Researcher: How does an antibody grip a surface where greasy side chains lie among charged ones, across helices and a loose tail? The target is a T5orf172 domain-containing protein from Rhizobium.

Target sequence: MPTVKDDYLYVLTHPLYPNLCKIGKTFRPKERLSTYNTSDPYRRFTFAHVEPVFDKNLGEKVVHGLLASFRIGRTEWFRCHPDDAVRTLRSIHASTFVTE

Starting Fv: VH: EVQLQESGPSLVKPSQTLSLTCSVTGDSVRDGIWSWIRKFPGNKLEYMGYIRFNDYTNYHPSLKSRISITRDTSKNQYYLQLNSVTTEDTATYYCARYLLDYWGQGTSVTVSS VL: DIVLTQSPATLSVTPGDSVSLSCRASQSVDVFLHWYQQKSHESPRLLIKYAKYRMSGIPSRFSGSGSGTDFTLSINSVETEDFGMYFCQQDQSFPYTFGGGTKLEIK

Backbone model:
Amino acid sequence: MPTVKDDYLYVLTHPLYPNLCKIGKTFRPKERLSTYNTSDPYRRFTFAHVEPVFDKNLGEKVVHGLLASFRIGRTEWFRCHPDDAVRTLRSIHASTFVTE
Amino acid sequence: EVQLQESGPSLVKPSQTLSLTCSVTGDSVRDGIWSWIRKFPGNKLEYMGYIRFNDYTNYHPSLKSRISITRDTSKNQYYLQLNSVTTEDTATYYCARYLLDYWGQGTSVTVSS
Amino acid sequence: DIVLTQSPATLSVTPGDSVSLSCRASQSVDVFLHWYQQKSHESPRLLIKYAKYRMSGIPSRFSGSGSGTDFTLSINSVETEDFGMYFCQQDQSFPYTFGGGTKLEIK
């Protein structure tokens, strides 16, 4: 059975920045992507990946920590190819936790 | 099912290089992050370092001058080399997935003349 | 490096007793503190991830709590298979470190 689908991590990309990505969290991936695209006149933001997770706040902290050396300033953007960010998400989010 | 298995010599002489292999099944060495940990006599555990995609590595500062972790994605294996060993490197060596949720069974290495 | 201090070093108990094992970090590790069991001649077994999340297959008598610098592993009604070494481990800051361990032994 999949986990509750209200918590997600995503890898946001834009074609102008093919070797960068933003890693974020959301309850509603479709609405989150739509909001990003209100800031782009050509609506070219996409999610390279959306990962259901047990705890999006914890998951985001873990991924941001592992990729910290690639972070751009104090933003949530990373000098990290989207494929590598996806590999990072998959490497730290096992579906084997049991919550109490 | 993810499984890891260490292999290599059980006895190494001082000043030599310790070389160990971890064979992985049920998961991809290419796409994951993979660790080496050792346990000294007296139950002291040390996280030695990891390797991830694009061959990026991170090593315990105390080992940085002597350690190398590499991988061969075609064999689904990754490796530990520890140069210039001393008797203080005597330990049980484990390979493990980055989450430390899957470990090999461990291989005992003695450094002795 | 973040030092994890586990106490007590040894707990001698009778099966059925409830126990708490302490892990104290030298600086905050937030919730990035994990618990392992290691029995003689076995590999470490991950029990609790991120301070409080029990891994699949781990009996419900094991629970974890804490954040920041003070963490506790609780075992409610110890069973004979629970005797062995227990380690905490942090991955907030590299190098990742383990505590010195608590030996849980039969009284």
């Amino acid at each position: 059975m999949p986990t509750v689908k209200d918590d997600y991590l995503y890898v946001l990309t834009h074609p102008l920045y093919p070797n960068l990505c933003k890693i974020g969290k959301t309850f509603r991936p479709k609405e989150r992507l739509s909001t990003y695209n209100t800031s782009d006149p050509y609506r070219r933001f996409t999610f390279a990946h959306v990962e259901p997770v047990f705890d999006k706040n914890l998951g985001e902290k873990v991924v941001h920590g592992l990729l910290a050396s690639f972070r751009i300033g104090r933003t949530e953007w990373f000098r990290c190819h989207p494929d590598d960010a996806v590999r990072t998400l998959r490497s730290i989010h096992a579906s084997t936790f049991v919550t109490e | 099912e993810v499984q890891l298995q260490e292999s290599g010599p059980s006895l190494v002489k001082p000043s030599q290089t310790l070389s160990l292999t971890c064979s992985v099944t049920g998961d991809s060495v290419r796409d994951g992050i993979w660790s080496w940990i050792r346990k000294f006599p007296g139950n002291k555990l040390e996280y030695m370092g990891y390797i991830r995609f694009n061959d990026y590595t991170n090593y315990h500062p105390s080992l940085k001058s002597r350690i190398s972790i590499t991988r061969d994605t075609s064999k689904n294996q990754y490796y530990l080399q520890l140069n210039s060993v001393t008797t203080e490197d005597t330990a049980t060596y484990y390979c493990a997935r980055y989450l430390l949720d899957y470990w090999g069974q461990g291989t005992s290495v003695t450094v002795s003349s | 490096d973040i030092v994890l201090t586990q106490s007590p070093a040894t707990l001698s108990v009778t099966p059925g007793d409830s126990v708490s094992l302490s892990c104290r970090a030298s600086q905050s590790v937030d919730v990035f503190l994990h618990w392992y069991q290691q029995k003689s001649h076995e590999s470490p077994r991950l029990l609790i991830k991120y301070a409080k999340y029990r891994m699949s297959g781990i009996p419900s008598r094991f629970s974890g709590s804490g954040s920041g610098t003070d963490f506790t592993l609780s075992i409610n009604s110890v069973e004979t298979e629970d005797f062995g070494m227990y380690f905490c481990q942090q991955d907030q800051s590299f190098p990742y470190t383990f505590g010195g361990g608590t030996k849980l032994e039969i009284k």

Modeller: It has to cover the hydrocarbon while giving the charges suitable partners. All structures and binding effects here are computed, not measured. Numbering is sequential along each chain; HC and LC mark the antibody's heavy and light chains, and unmarked residues are the target's.

Researcher: What about HC N54R with HC Y98H? The asparagine hydrogen-bonds to D84, and the tyrosine rests on L66.

Modeller: The modelled interaction gets stronger, making this the incumbent. HC R54 forms a salt bridge with D84 and HC H98 stays on L66, though HC I33 loosens from S91. The charge pair may explain the gain, but the mutations come together.

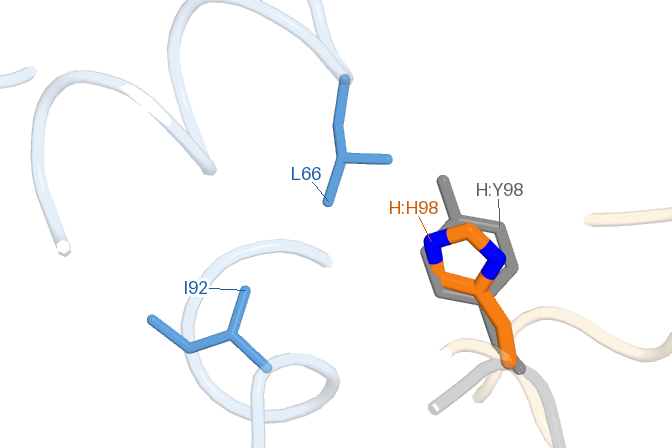
HC Y98H beside L66 and I92, with the old side chain gray, the new one orange and the target's residues blue. Each close-up shows one of several predicted models, with close polar atoms joined by dashes; a bond that most other predictions lack is treated as absent in the text.

Researcher: And HC I33N, LC F32L and LC Y50F? HC I33 grazes L66 and S91, LC F32 lies against K61 and V62, and LC Y50 covers L58, V62 and F97.

Modeller: That falls far behind in the prediction, with no reliable pose. Without new contacts to read, no single mutation can be blamed.

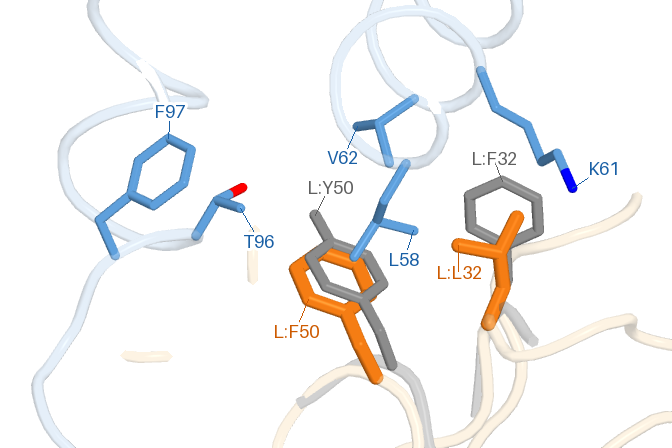
LC Y50F and LC F32L near L58, K61, V62 and F97.

Researcher: Take HC D101W, LC Y50E and LC R54N. HC D101 brushes H93, LC Y50 covers its hydrophobic patch, and LC R54 hydrogen-bonds to V98, backbone to backbone.

Modeller: It is expected to be a much weaker binder, and its placement is uncertain. Putting a carboxylate against nonpolar side chains could be one cost.

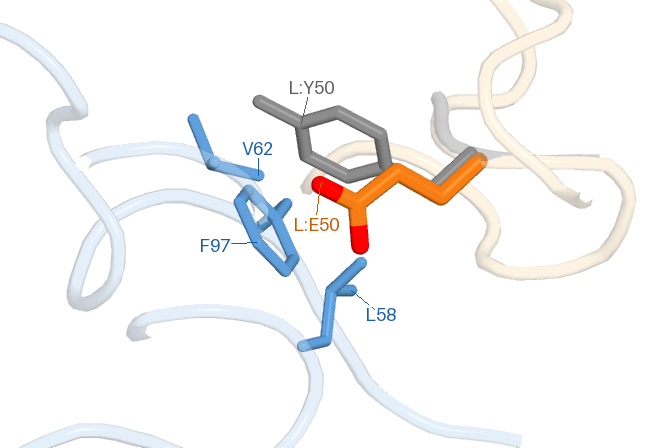
LC Y50E, laid onto the earlier design's pose, with L58, V62 and F97.

Researcher: HC R97 packs against H93 and hydrogen-bonds to it, while HC L99 sits on I92. What do HC R97M and HC L99R do?

Modeller: They are computed to be unfavorable. The methionine only skims A94, and the new arginine V62 and S91. Losing both the hydrogen bond and the hydrophobic fit probably matters.

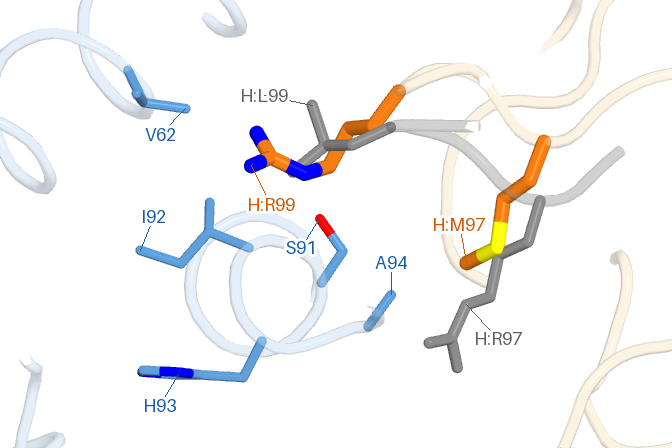
HC L99R and HC R97M around I92, H93 and A94.

Researcher: Consider HC R30H and HC D31S. The arginine lies near the like-charged R87, which the aspartate salt-bridges.

Modeller: The modelled interaction gets weaker. Both replacements hardly reach R87, so the lost salt bridge seemingly outweighs any relief from repulsion.

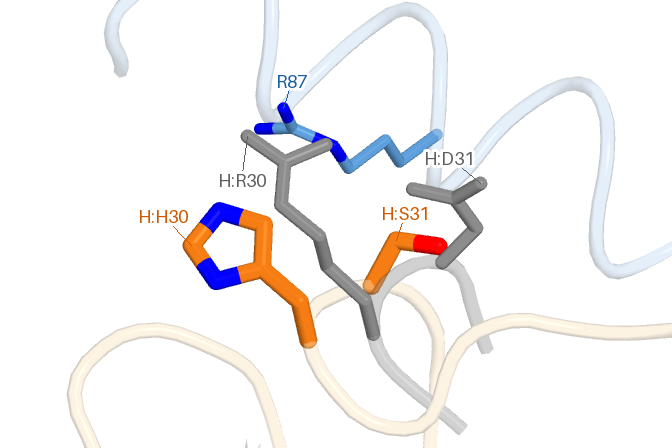
HC D31S and HC R30H beside R87.

Researcher: How about HC F53H with LC Y50L? HC F53 nestles against L67, F70 and D84, and LC Y50 against L58, V62 and F97.

Modeller: The pair is predicted to be very harmful, and no trustworthy pose emerges. Two hydrophobic patches lose their large rings at once, which may be why.

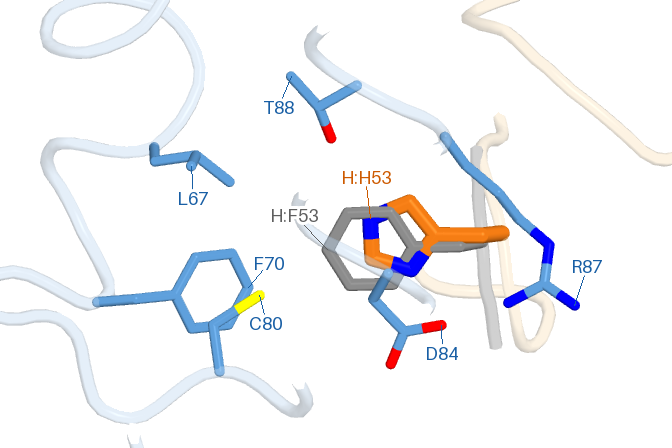
HC F53H among L67, F70, D84 and R87.

Researcher: What if HC F53I replaces that ring by L67 and F70, alongside LC S56A, where the serine lightly touches T96 and V98?

Modeller: It comes out behind in the prediction. The isoleucine packs against D84 and R87 instead, and the alanine grazes V98. HC R52 gains a hydrogen bond to T88, but LC R54 loses its backbone bond and LC M55 leaves F97. Both regions appear to suffer.

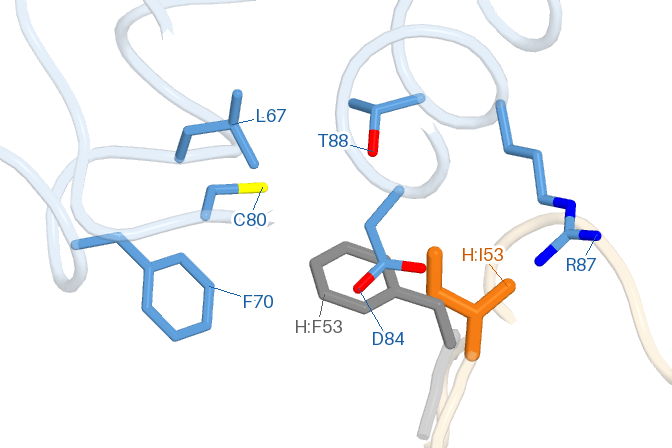
HC F53I with L67, F70, D84 and R87.

Researcher: And HC R52L with HC F53G? The arginine hydrogen-bonds to the L66 backbone and, like the phenylalanine, leans on F70.

Modeller: These are computed to be strongly unfavorable, with no dependable pose. Glycine plausibly leaves a cavity and makes the loop floppier.

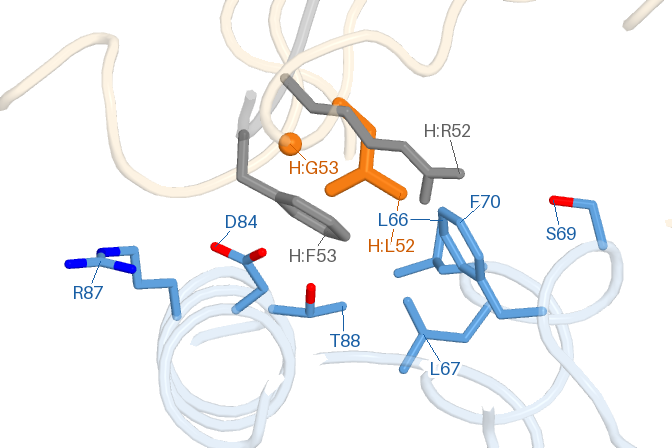
HC F53G and HC R52L near L66, L67 and F70.

Researcher: HC R97S and LC M55T change the partners of H93 and F97, respectively. What happens?

Modeller: A weaker binder is expected. The serine finds no lasting contact, and the threonine just reaches V98. LC K49 and LC Y50 gain contacts around S95 and T96, but LC Y50 loses F97, LC Y53 loses T99, and the V98 backbone bond goes. The tail seems to settle less favorably.

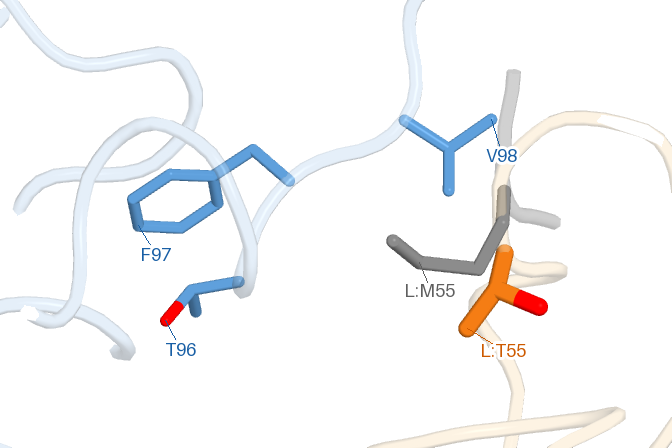
LC M55T beside T96, F97 and V98.

Researcher: Suppose HC R52K and HC F53L, milder changes to the residues holding the L66 backbone, L67, F70 and D84?

Modeller: The modelled interaction weakens. The lysine bonds to S69 instead, and the leucine keeps F70 and D84 but misses L67, perhaps filling the site less well than a ring.

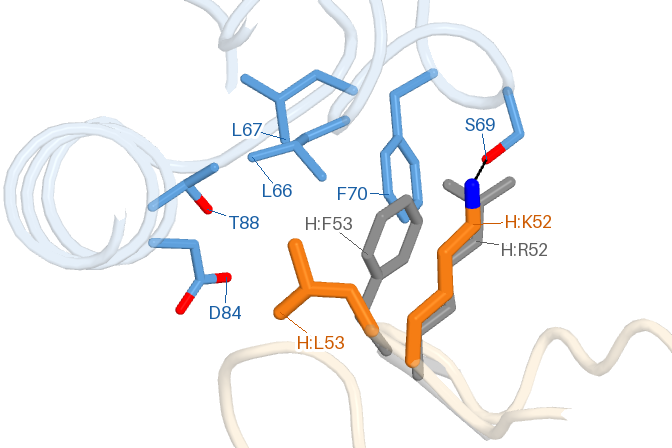
HC F53L and HC R52K near L67, S69 and F70, with the old binder laid onto the new pose.

Researcher: What about HC R52K, at that contact with L66 and F70, plus LC D30P, where the aspartate salt-bridges K61?

Modeller: That is predicted to be harmful. The lysine keeps the L66 bond but not F70, and the proline has no steady partner. HC I33 gains packing on L66 and HC L99 on H93, apparently too little to offset those losses.

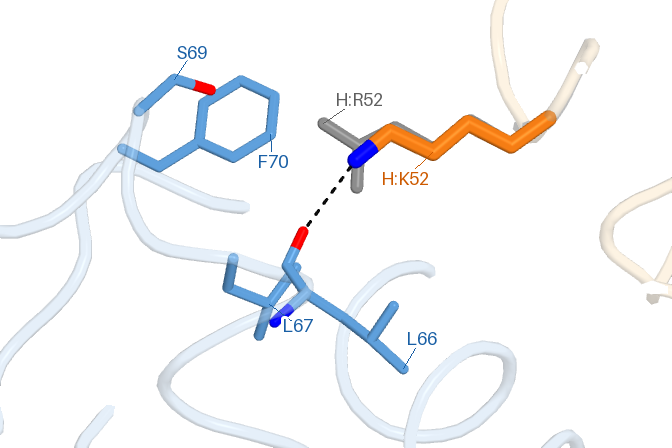
HC R52K with L66, S69 and F70.

Researcher: Take HC F53A and LC Y53W. The phenylalanine contacts L67, F70 and D84; the tyrosine hydrogen-bonds to D55 and covers L58, F97 and T99.

Modeller: The design lands far behind in the prediction. Tryptophan keeps that packing and adds F54, but drops the D55 bond. Alanine scarcely reaches D84, and I suspect the vacated space costs most, despite a new bond from HC R52 to T88.

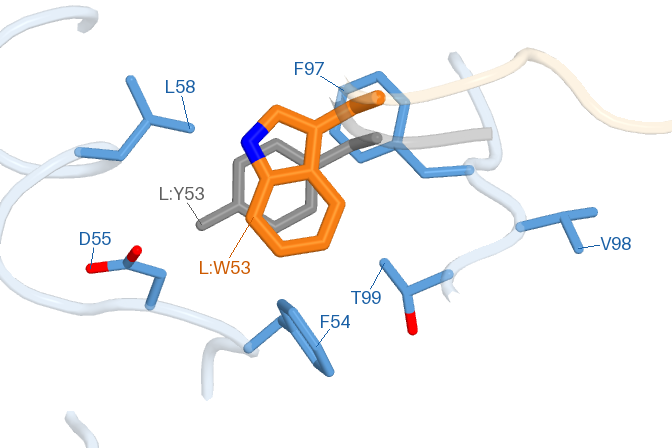
LC Y53W among F54, D55, L58, F97 and T99.

Researcher: And HC R52M with LC F94R? The arginine holds the L66 backbone and F70, while the phenylalanine has no consistent contact.

Modeller: This is expected to be a stronger binder and becomes the incumbent. HC M52 only brushes L66, L67 and T88, and LC R94 grazes G65. Such light contacts don't explain the gain.

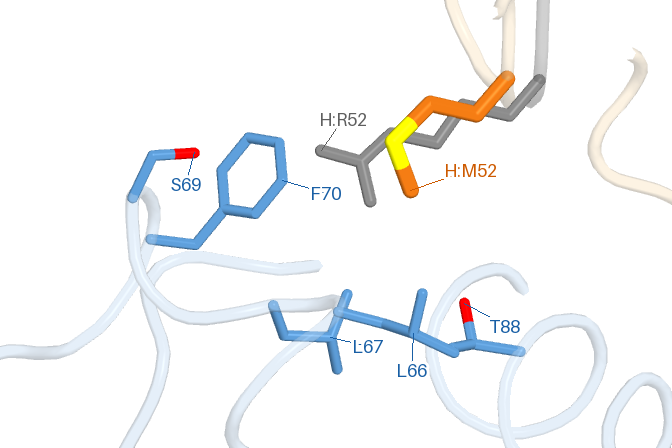
HC R52M near L66, L67, F70 and T88.

Researcher: HC F53 now touches C80 as well as L67, F70 and D84, and LC F32 lies on K61 and V62. How do HC F53I and LC F32Y fare?

Modeller: The modelled interaction gets much weaker, and the pose is in doubt. An earlier design with HC F53I kept a pose, so the added hydroxyl or the changed background may contribute.

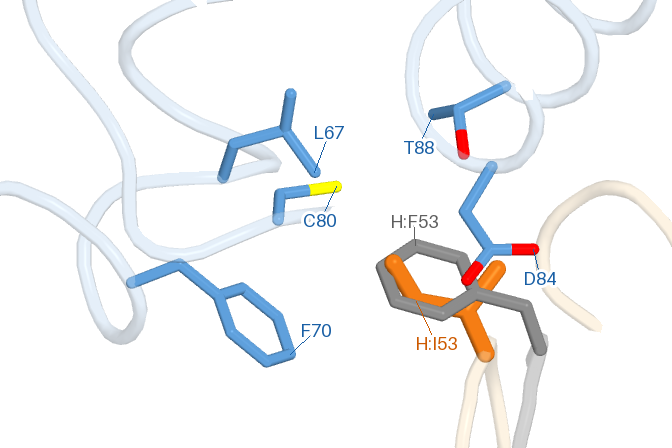
HC F53I beside L67, F70, C80 and D84.

Researcher: What of HC F53K in that same pocket, with HC R97Q changing the partner of H93?

Modeller: Together they are computed to be highly unfavorable, with no convincing placement. Lysine might pair with D84, but probably suits L67 and F70 poorly.

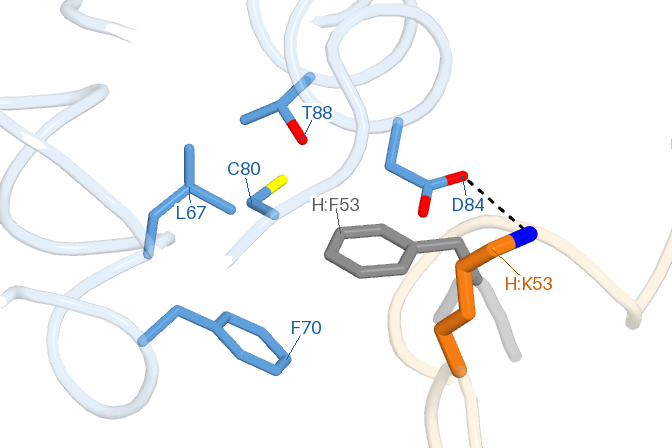
HC F53K with L67, F70, C80 and D84.

Researcher: Consider HC R30K, LC F32L and LC R54Y. HC R30 grazes R87, LC F32 covers K61 and V62, and LC R54 bonds to the V98 backbone and salt-bridges E100.

Modeller: The trio comes out ahead in the prediction and is the new incumbent. LC Y54 keeps the backbone bond and packs against V98 and E100, while LC L32 retains K61. LC D30 and LC Q92 gain contacts with K61, and LC Y50 with F54, though LC Y53 loses D55 and L58. HC K30 sits near the like-charged R87. Better packing around the tail and K61 may be responsible.

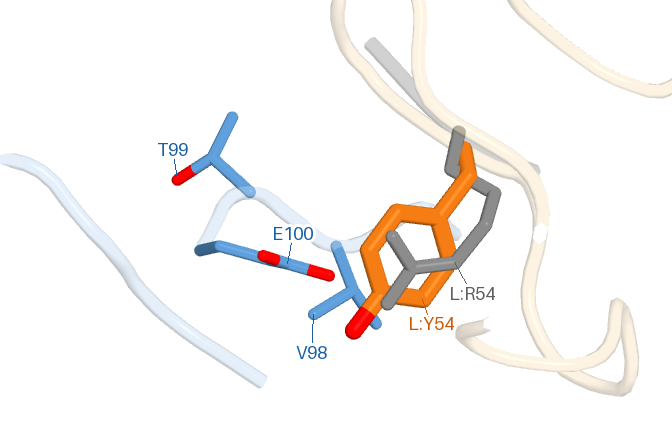
LC R54Y along V98, T99 and E100.

Researcher: And HC K30A, removing that charge near R87, with HC F53I at the L67, F70, C80 and D84 pocket?

Modeller: They are predicted to be harmful. Alanine makes no stable contact, and isoleucine keeps F70 and D84 but loses L67 and C80. Poorer filling likely outweighs any electrostatic relief.

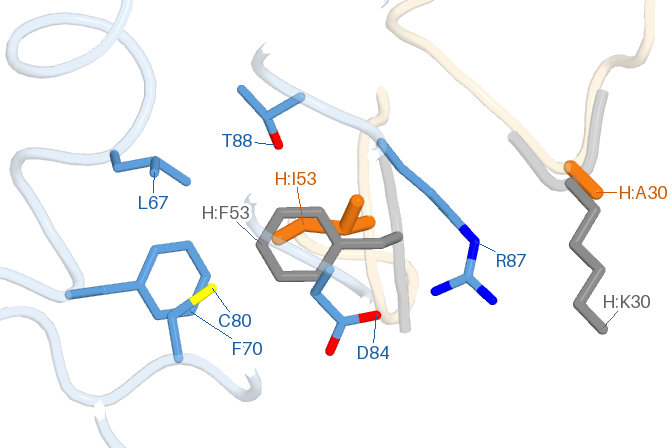
HC F53I and HC K30A near L67, F70, C80 and R87.

Researcher: Which design is best overall?

Modeller: The incumbent, carrying HC R30K, HC R52M, HC N54R, HC Y98H, LC F32L, LC R54Y and LC F94R. It is predicted to bind far more strongly than the start, with a confidently modelled interface.

Its sequence: VH: EVQLQESGPSLVKPSQTLSLTCSVTGDSVKDGIWSWIRKFPGNKLEYMGYIMFRDYTNYHPSLKSRISITRDTSKNQYYLQLNSVTTEDTATYYCARHLLDYWGQGTSVTVSS VL: DIVLTQSPATLSVTPGDSVSLSCRASQSVDVLLHWYQQKSHESPRLLIKYAKYYMSGIPSRFSGSGSGTDFTLSINSVETEDFGMYFCQQDQSRPYTFGGGTKLEIK

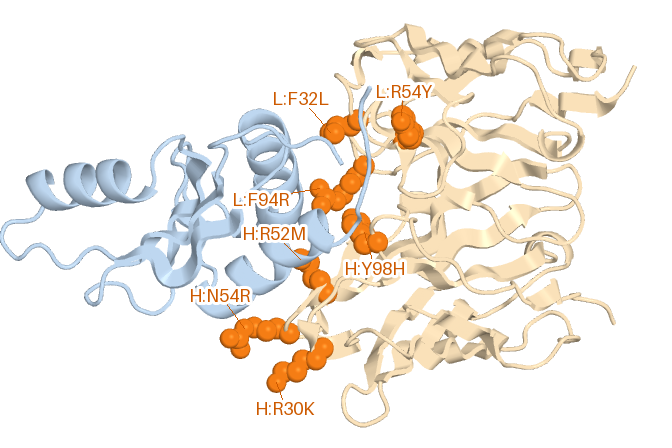
The whole final complex, target pale blue and binder pale orange, with side chains that differ from the start as orange spheres.

Researcher: So what does this target want?

Modeller: The predictions favor two aromatic anchors: HC F53 against L67, F70 and C80, and LC Y50 against F54, L58, V62 and F97. Every design replacing either falls behind, though always with other mutations present.

Around them, the predictions favor opposite charges, with HC D31 at R87, HC R54 at D84 and LC D30 at K61. They also favor hydrophobic HC L99 on I92, and LC Y53, LC Y54 and LC M55 lining the tail, with the V98 backbone bond intact. Designs replacing HC R97 all fare worse, though it has no clear contact in the final model. Avoid shrinking or charging the anchors, or stripping the acids that face R87 and K61.